Biochemist: The target is DNA-directed RNA polymerase subunit beta from Rothia, possibly just one domain of it.

Target sequence: MSERERAETAQTQPEQQTQPEAQNQPEVGSQPGGLTPVERRILEVERRRFKHQGSKEKAIIAAGFTPIAYYQRLNVMLDDERVRAAAPQIIDVLRARRDTD

Starting minibinder: LLRRLSGGGKVTLEFLYEATKEFFDELEANNEPAPPVEIFLNYIFLRYFPPEGSKEEGYPPISPETRRLVKKILRKQYKKEKKKFLRRMRRRQ

Backbone model:
């Protein structure tokens, strides 16, 4: 086996790494239960319990969001059935809080 | 925590007006369009009235009646601030 085959295989893998825009094929339903990295970070924050005032806001900022951008994205996620399928308990609780009336 | 709105631990008009203005100020800073009013309302309740046991202790619980009143006030304020926002965004072109 020649080194040429290895180089061609390695070149194919770097192409996937260098195409962040292929990861932008976003809502095409590529994964029924799949979450984007942004969605995962938001749900990680929502799973945490915060005992001290302001601690959640710090965690939101540390995750790379302004508070307004975070909650706007979370709000969109609550209406996305793909996201609900991936995290039904969290989404259903948050929907109930949002939709009470 | 919302120190500016806590007039005895209640939701005040001042808070609702300021939170609405802050929302549009951030949209403007990020050059984002105004979402439907329901998205804004959901944002307010998700941020300031979080799910049970999740964060920022110290907000008093609000009754369903108060919640409906708050929504009514916020819908009116949203329309007002959206008009101002659209004028500002148009002038920035």

All structures and outcomes discussed here are computed predictions, not laboratory measurements.

The first step mutates the binder from E to K at position 38 and I to T at position 39. What happens?

Structural biologist: Both sit in helix 2, where E38 has no lasting target contact and I39 grazes target N75. Predicted binding is stronger, and this becomes the reference. The new residues touch no more than the old, but the binder shifts: its L46 meets target R98, and its R67 loses a salt bridge to target D101. The contacts don't clearly explain the gain.

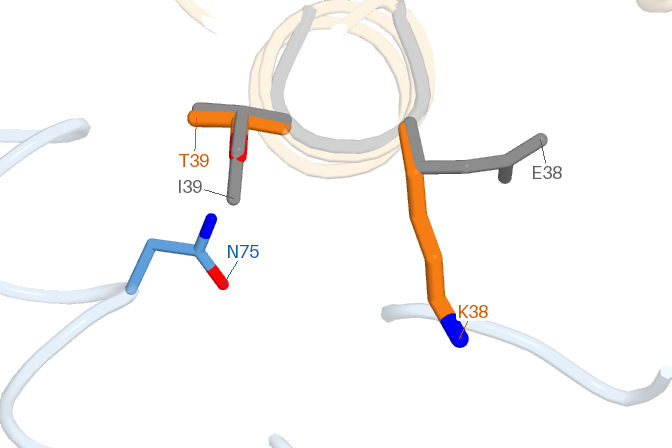
E to K at position 38 and I to T at position 39 near target N75, with the old binder overlaid on the new pose (old side chains gray, new orange, target blue). Only one of the repeated predictions is pictured each time, with dashes for its possible hydrogen bonds; the text goes by what most predictions agree on, which may be fewer bonds.

Biochemist: What about E to R at positions 26 and 32, with E to K at position 56?

Structural biologist: E26 in helix 1 rests against target I68. In the loops, E32 skims target Q72, while E56 forms salt bridges with target K56 and R97 and lies near target E46. The predicted loss is large, with no reliable docking. Reversing these charges may create repulsion from the target's basic residues.

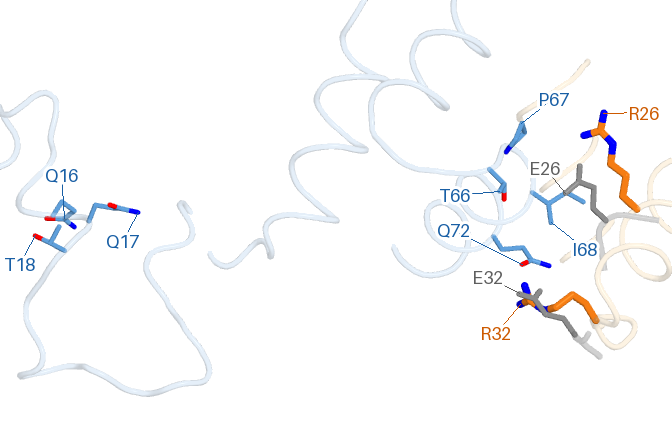
E to R at positions 26 and 32, with target T66, P67, I68 and Q72.

Biochemist: And E to Q at position 22 with Y to R at position 43?

Structural biologist: E22 brushes target I68, while Y43 in helix 2 lies against target I68 and Y71. This is a far poorer predicted binder, and its placement is uncertain. Arginine probably suits that hydrophobic patch badly, though neither mutation is tested alone.

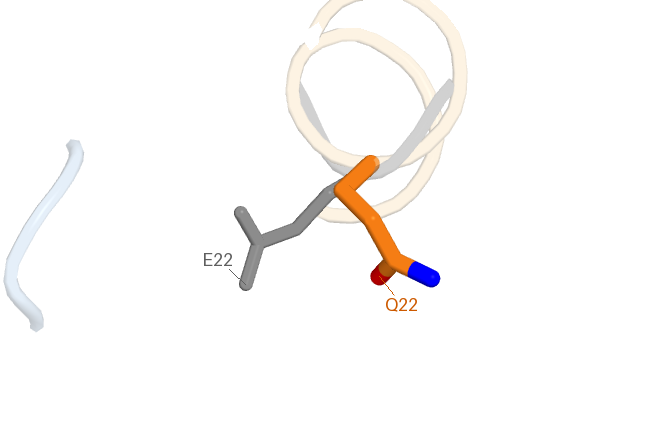
E to Q at position 22, overlaid on the earlier pose, with no target residue close enough to draw.

Biochemist: How do D to S at position 25 and Q to R at position 93 fare?

Structural biologist: Neither D25 in helix 1 nor the terminal Q93 holds a target contact. Predicted binding is essentially unchanged, so the reference stays. The replacements form no lasting contacts either, which probably explains it.

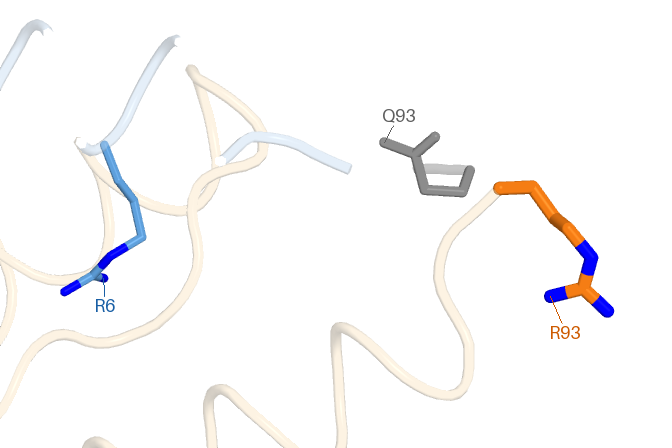
Q to R at position 93, with target R6.

Biochemist: Suppose we take F to V at position 23, E to M at position 26 and P to Y at position 33?

Structural biologist: F23 lightly touches target I68 and Q72, E26 leans on I68, and loop residue P33 has no regular partner. The modelled interaction gets much weaker, with no dependable pose. Valine may cover the target less well and favors helices less, but the causes can't be separated.

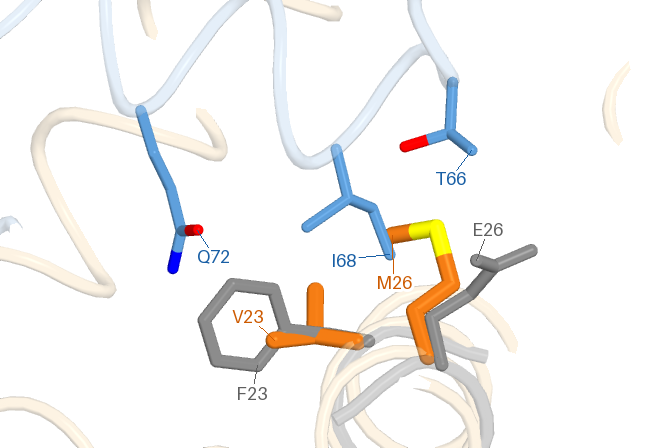
F to V at position 23 and E to M at position 26, overlaid on the earlier pose, with target T66, I68 and Q72.

Biochemist: What comes of Y to F at position 43 and M to R at position 89?

Structural biologist: Y43 contacts target I68 and Y71, while M89 in helix 3 has no steady partner. Predicted binding is weaker. F43 keeps the same neighbors and R89 gains none, so the contacts leave this unexplained.

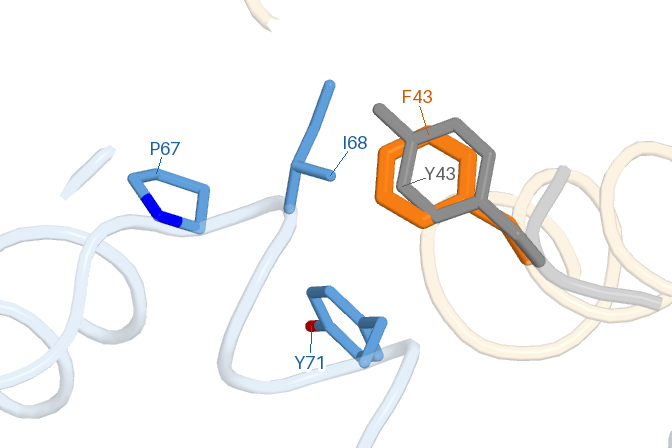
Y to F at position 43, with target P67, I68 and Y71.

Biochemist: And L to F at position 46 with R to H at position 47?

Structural biologist: In helix 2, L46 nestles against target N75, L78 and R98. R47 makes a salt bridge with target E57, a backbone hydrogen bond to target Q53, and contact with target Y71. The pair is predicted to destabilize the complex greatly, leaving no trustworthy pose. Phenylalanine may be too bulky, and the shorter, mostly neutral histidine is unlikely to keep the salt bridge.

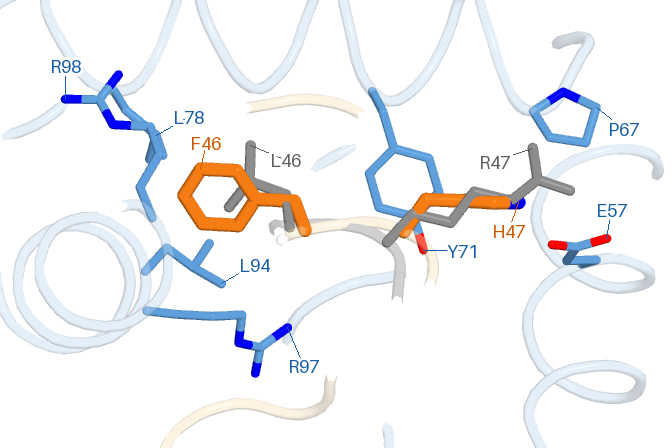
L to F at position 46 and R to H at position 47, overlaid on the earlier pose, with target E57, Y71, L78 and R98.

Biochemist: What of R to M at position 3 and R to Q at position 47?

Structural biologist: R3, near the N terminus, has no persistent contact, whereas R47 engages target Q53, E57 and Y71. Predicted binding is far weaker, and the docking is unresolved. Losing the charge that pairs with target E57 is the likeliest cause.

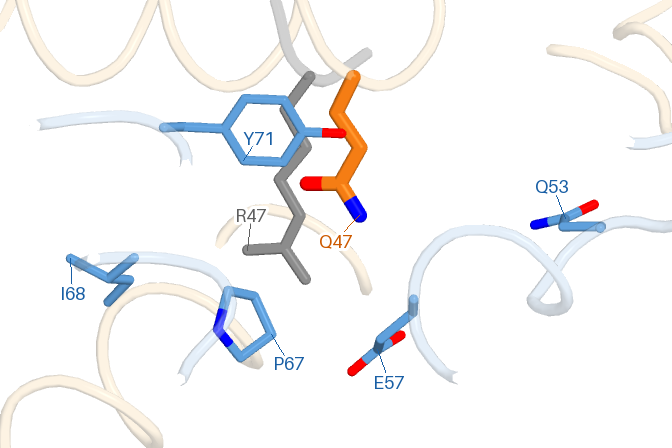
R to Q at position 47, with target Q53, E57 and Y71.

Biochemist: How about F to I at position 23 and M to Q at position 89?

Structural biologist: F23 grazes target I68 and Q72, and M89 is unengaged. This step is a predicted loss. I23 brushes only I68, and the binder moves. Its L27 reaches target I68 and its N42 hydrogen bonds to the backbone of target D99, but its L46 leaves target N75 and its E26 nears the like-charged target E57. Those costs may outweigh the new contacts.

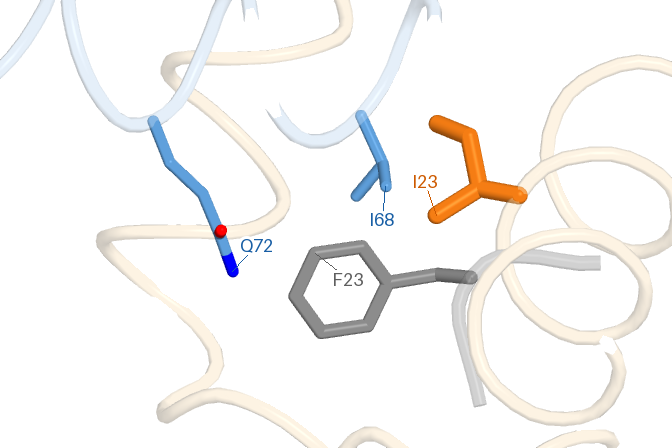
F to I at position 23, with target I68 and Q72.

Biochemist: What follows from N to L at position 42 and F to Q at position 49?

Structural biologist: N42 in helix 2 sits against target R98, and loop residue F49 skims target R97. The modelled interaction gets weaker. L42 adds target N75, but Q49 has no lasting contact, and in the shifted pose binder P51 and E56 both let go of R97. That release may be the cost.

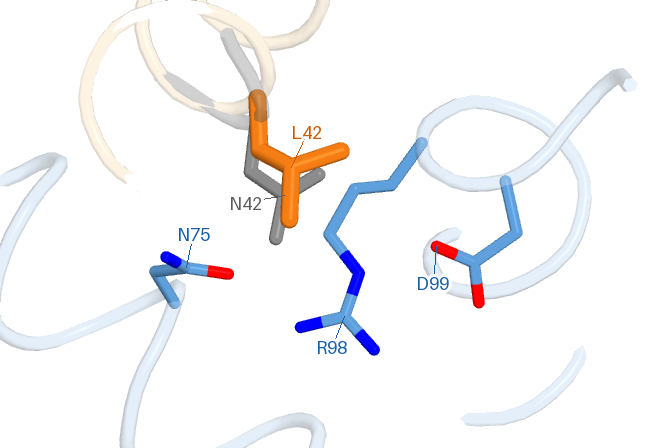
N to L at position 42, with target N75, R98 and D99.

Biochemist: And L to Y at position 46 with E to L at position 57?

Structural biologist: L46 meets target N75, L78 and R98, while the binder's own E57, in a loop, just reaches target F50 and K51. The result is a much poorer predicted binder with no clear placement. As with phenylalanine, a ring at 46 may crowd the site, though both come with another mutation.

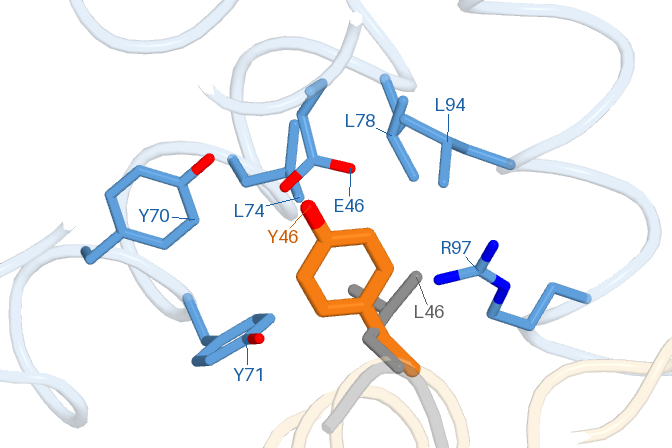
L to Y at position 46, overlaid on the earlier pose, with target Y71, L74, L78 and L94.

Biochemist: What about E to Q at position 26, N to M at position 42 and L to V at position 46?

Structural biologist: E26 touches target I68, N42 touches target R98, and L46 touches target N75, L78 and R98. There is a large predicted loss, and no convincing pose emerges. Valine may be too short to replace leucine, but the other mutations could contribute.

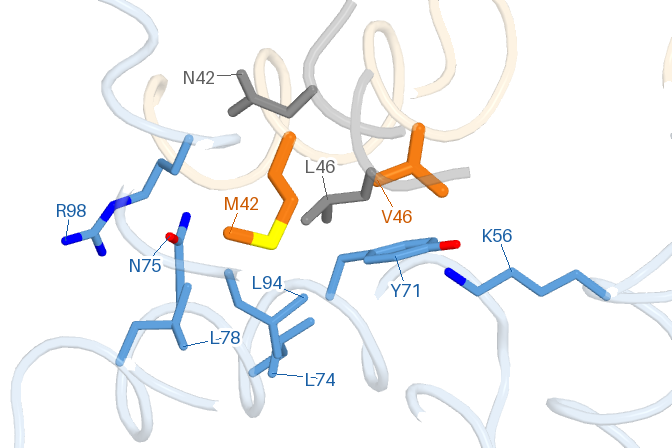
N to M at position 42 and L to V at position 46, with target Y71, N75, L78 and R98.

Biochemist: Then E to Q at position 32, N to L at position 42 and Y to F at position 43?

Structural biologist: E32 brushes target Q72, N42 contacts target R98, and Y43 covers target I68 and Y71. Predicted binding is much weaker, with the arrangement left uncertain. L42 and F43 each appear in an earlier, milder loss, so their costs may add up.

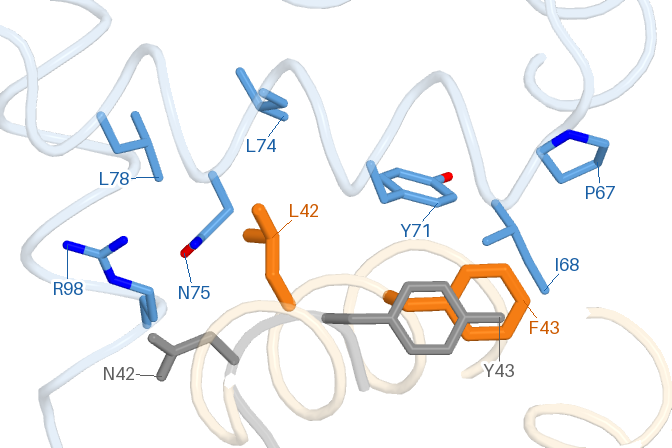
N to L at position 42 and Y to F at position 43, with target I68, Y71, N75 and R98.

Biochemist: How do V to I at position 11, E to Y at position 26 and K to Y at position 55 fare?

Structural biologist: Loop residue V11 has no steady contact, E26 rests on target I68, and K55, in the loop after helix 2, lies against target R49. The modelled interaction gets much stronger, making this the reference.

The pose shifts, with I11 still unengaged. Y26 covers target I68 and A69, and Y55 lies against target F50, H52, Q53 and K56. Binder E56 gives up its salt bridge to target R97 for packing and a backbone-to-backbone hydrogen bond with F50, while binder E57 pairs its backbone with that of target K51. The broad rings plausibly bury more surface and help seat the loop.

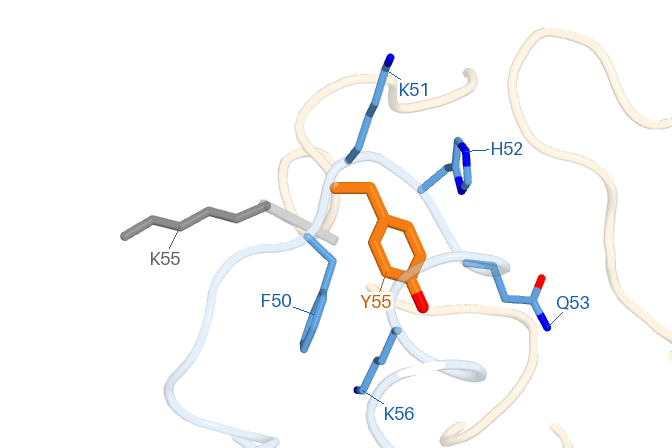
K to Y at position 55, with the old binder overlaid on the new pose beside target F50, K51, H52, Q53 and K56.

Biochemist: What happens with Y to E at position 26 and Y to K at position 55?

Structural biologist: Y26 contacts target I68 and A69, and Y55 contacts target F50, H52, Q53 and K56. Reverting them is predicted to destabilize the complex substantially. E26 keeps only I68, K55 returns to target R49, and binder E56 loses its backbone bond to F50. Binder Y59 and K71 pick up target Q53 and D101 respectively, apparently without compensating. Since I11 remains, the earlier gain seems to depend on one or both tyrosines.

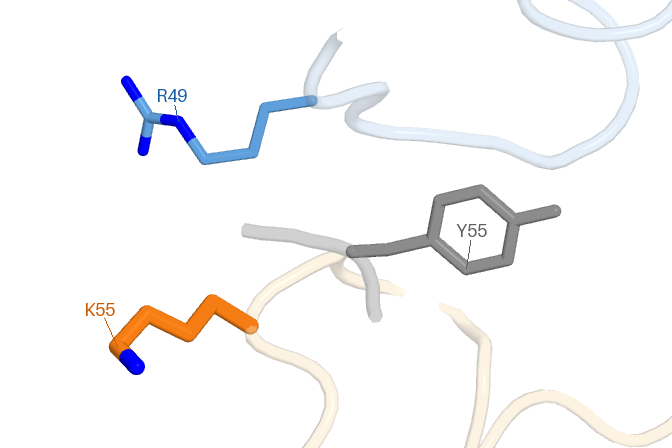
Y to K at position 55, with the old binder overlaid on the new pose beside target R49.

Biochemist: And Y to E at position 26 and Y to K at position 55, plus P to V at position 60?

Structural biologist: The tyrosines occupy the patches around target I68 and F50, while loop residue P60 has no regular partner. Predicted binding is again far weaker. E26 touches I68 and hydrogen bonds to target T66, but K55 and V60 hold no contact, and the backbone bonds from binder E56 to target F50 and binder E57 to target K51 disappear. This fits Y55 helping to anchor the loop.

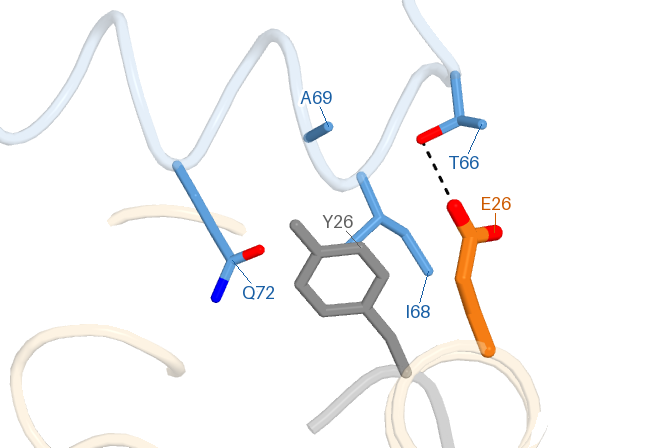
Y to E at position 26, with target T66, I68, A69 and Q72.

Biochemist: What about L to Y at position 27 and E to Y at position 57?

Structural biologist: L27 in helix 1 grazes target Q72. Binder E57 holds target K51 through packing, a backbone hydrogen bond and a salt bridge. This is a poorer predicted binder. Y27 only skims target I68 and Q72, and Y57 keeps the packing and backbone bond but not the salt bridge. Binder E56 also stops packing against target F50. The missing charge pair may be responsible.

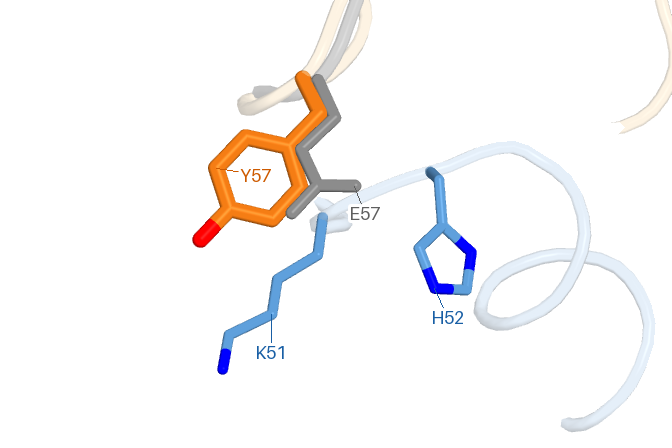
E to Y at position 57, with target K51 and H52.

Biochemist: And L to Y at position 41, R to T at position 47 and E to Q at position 57?

Structural biologist: L41 in helix 2 brushes target D99, R47 engages target E57 and Y71, and binder E57 pairs with target K51. The modelled interaction gets far weaker, with no reliable placement. Neutral residues at 47 and 57 cannot form salt bridges, which probably contributes.

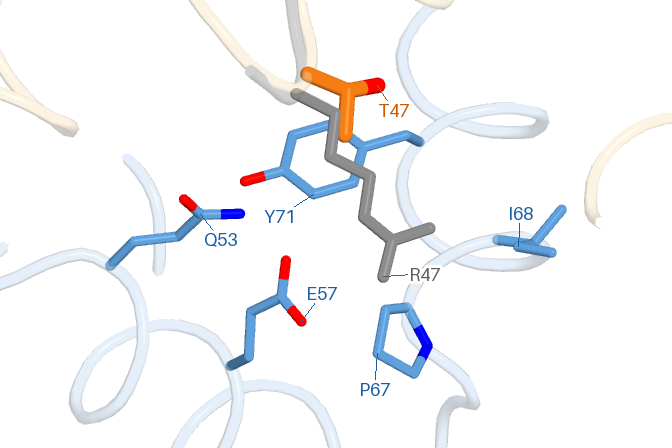
R to T at position 47, overlaid on the earlier pose, with target Q53, E57 and Y71.

Biochemist: Which design comes out best overall?

Structural biologist: The one carrying V to I at position 11, E to Y at position 26, E to K at position 38, I to T at position 39 and K to Y at position 55. It is a far better predicted binder than the start, with a confidently modelled interface.

Final sequence: LLRRLSGGGKITLEFLYEATKEFFDYLEANNEPAPPVKTFLNYIFLRYFPPEGSYEEGYPPISPETRRLVKKILRKQYKKEKKKFLRRMRRRQ

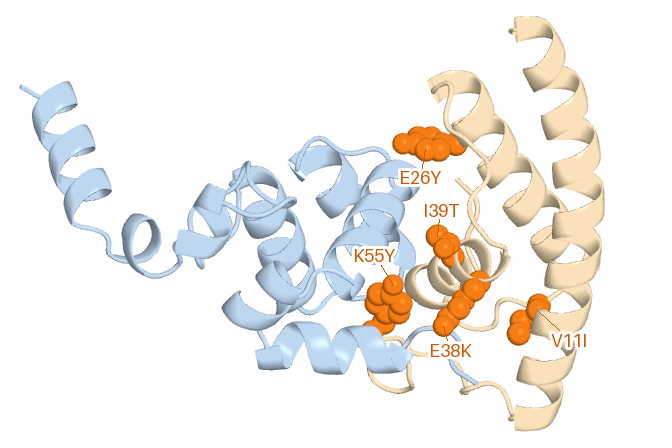
The final complex, with the target pale blue, the binder pale orange and side chains that differ from the start as orange spheres.

Biochemist: So what does this target want from a binder?

Structural biologist: The predictions favor tyrosine at binder position 26, over target I68 and A69, and at 55, against target F50, H52, Q53 and K56, with the adjoining loop pairing its backbone with target F50 and K51. On helix 2 they favor keeping N42 against target R98, Y43 against target I68 and Y71, and a medium-sized aliphatic residue, leucine, at 46 against target N75, L78 and R98. They also favor complementary charges, with binder R47 facing target E57 and binder E57 facing target K51.

They argue against aromatic or shorter residues at 46, removing the charge at 47 or 57, replacing N42 or Y43, and putting beta-branched residues in place of F23. Because every step combines mutations, these preferences for single positions remain inferences.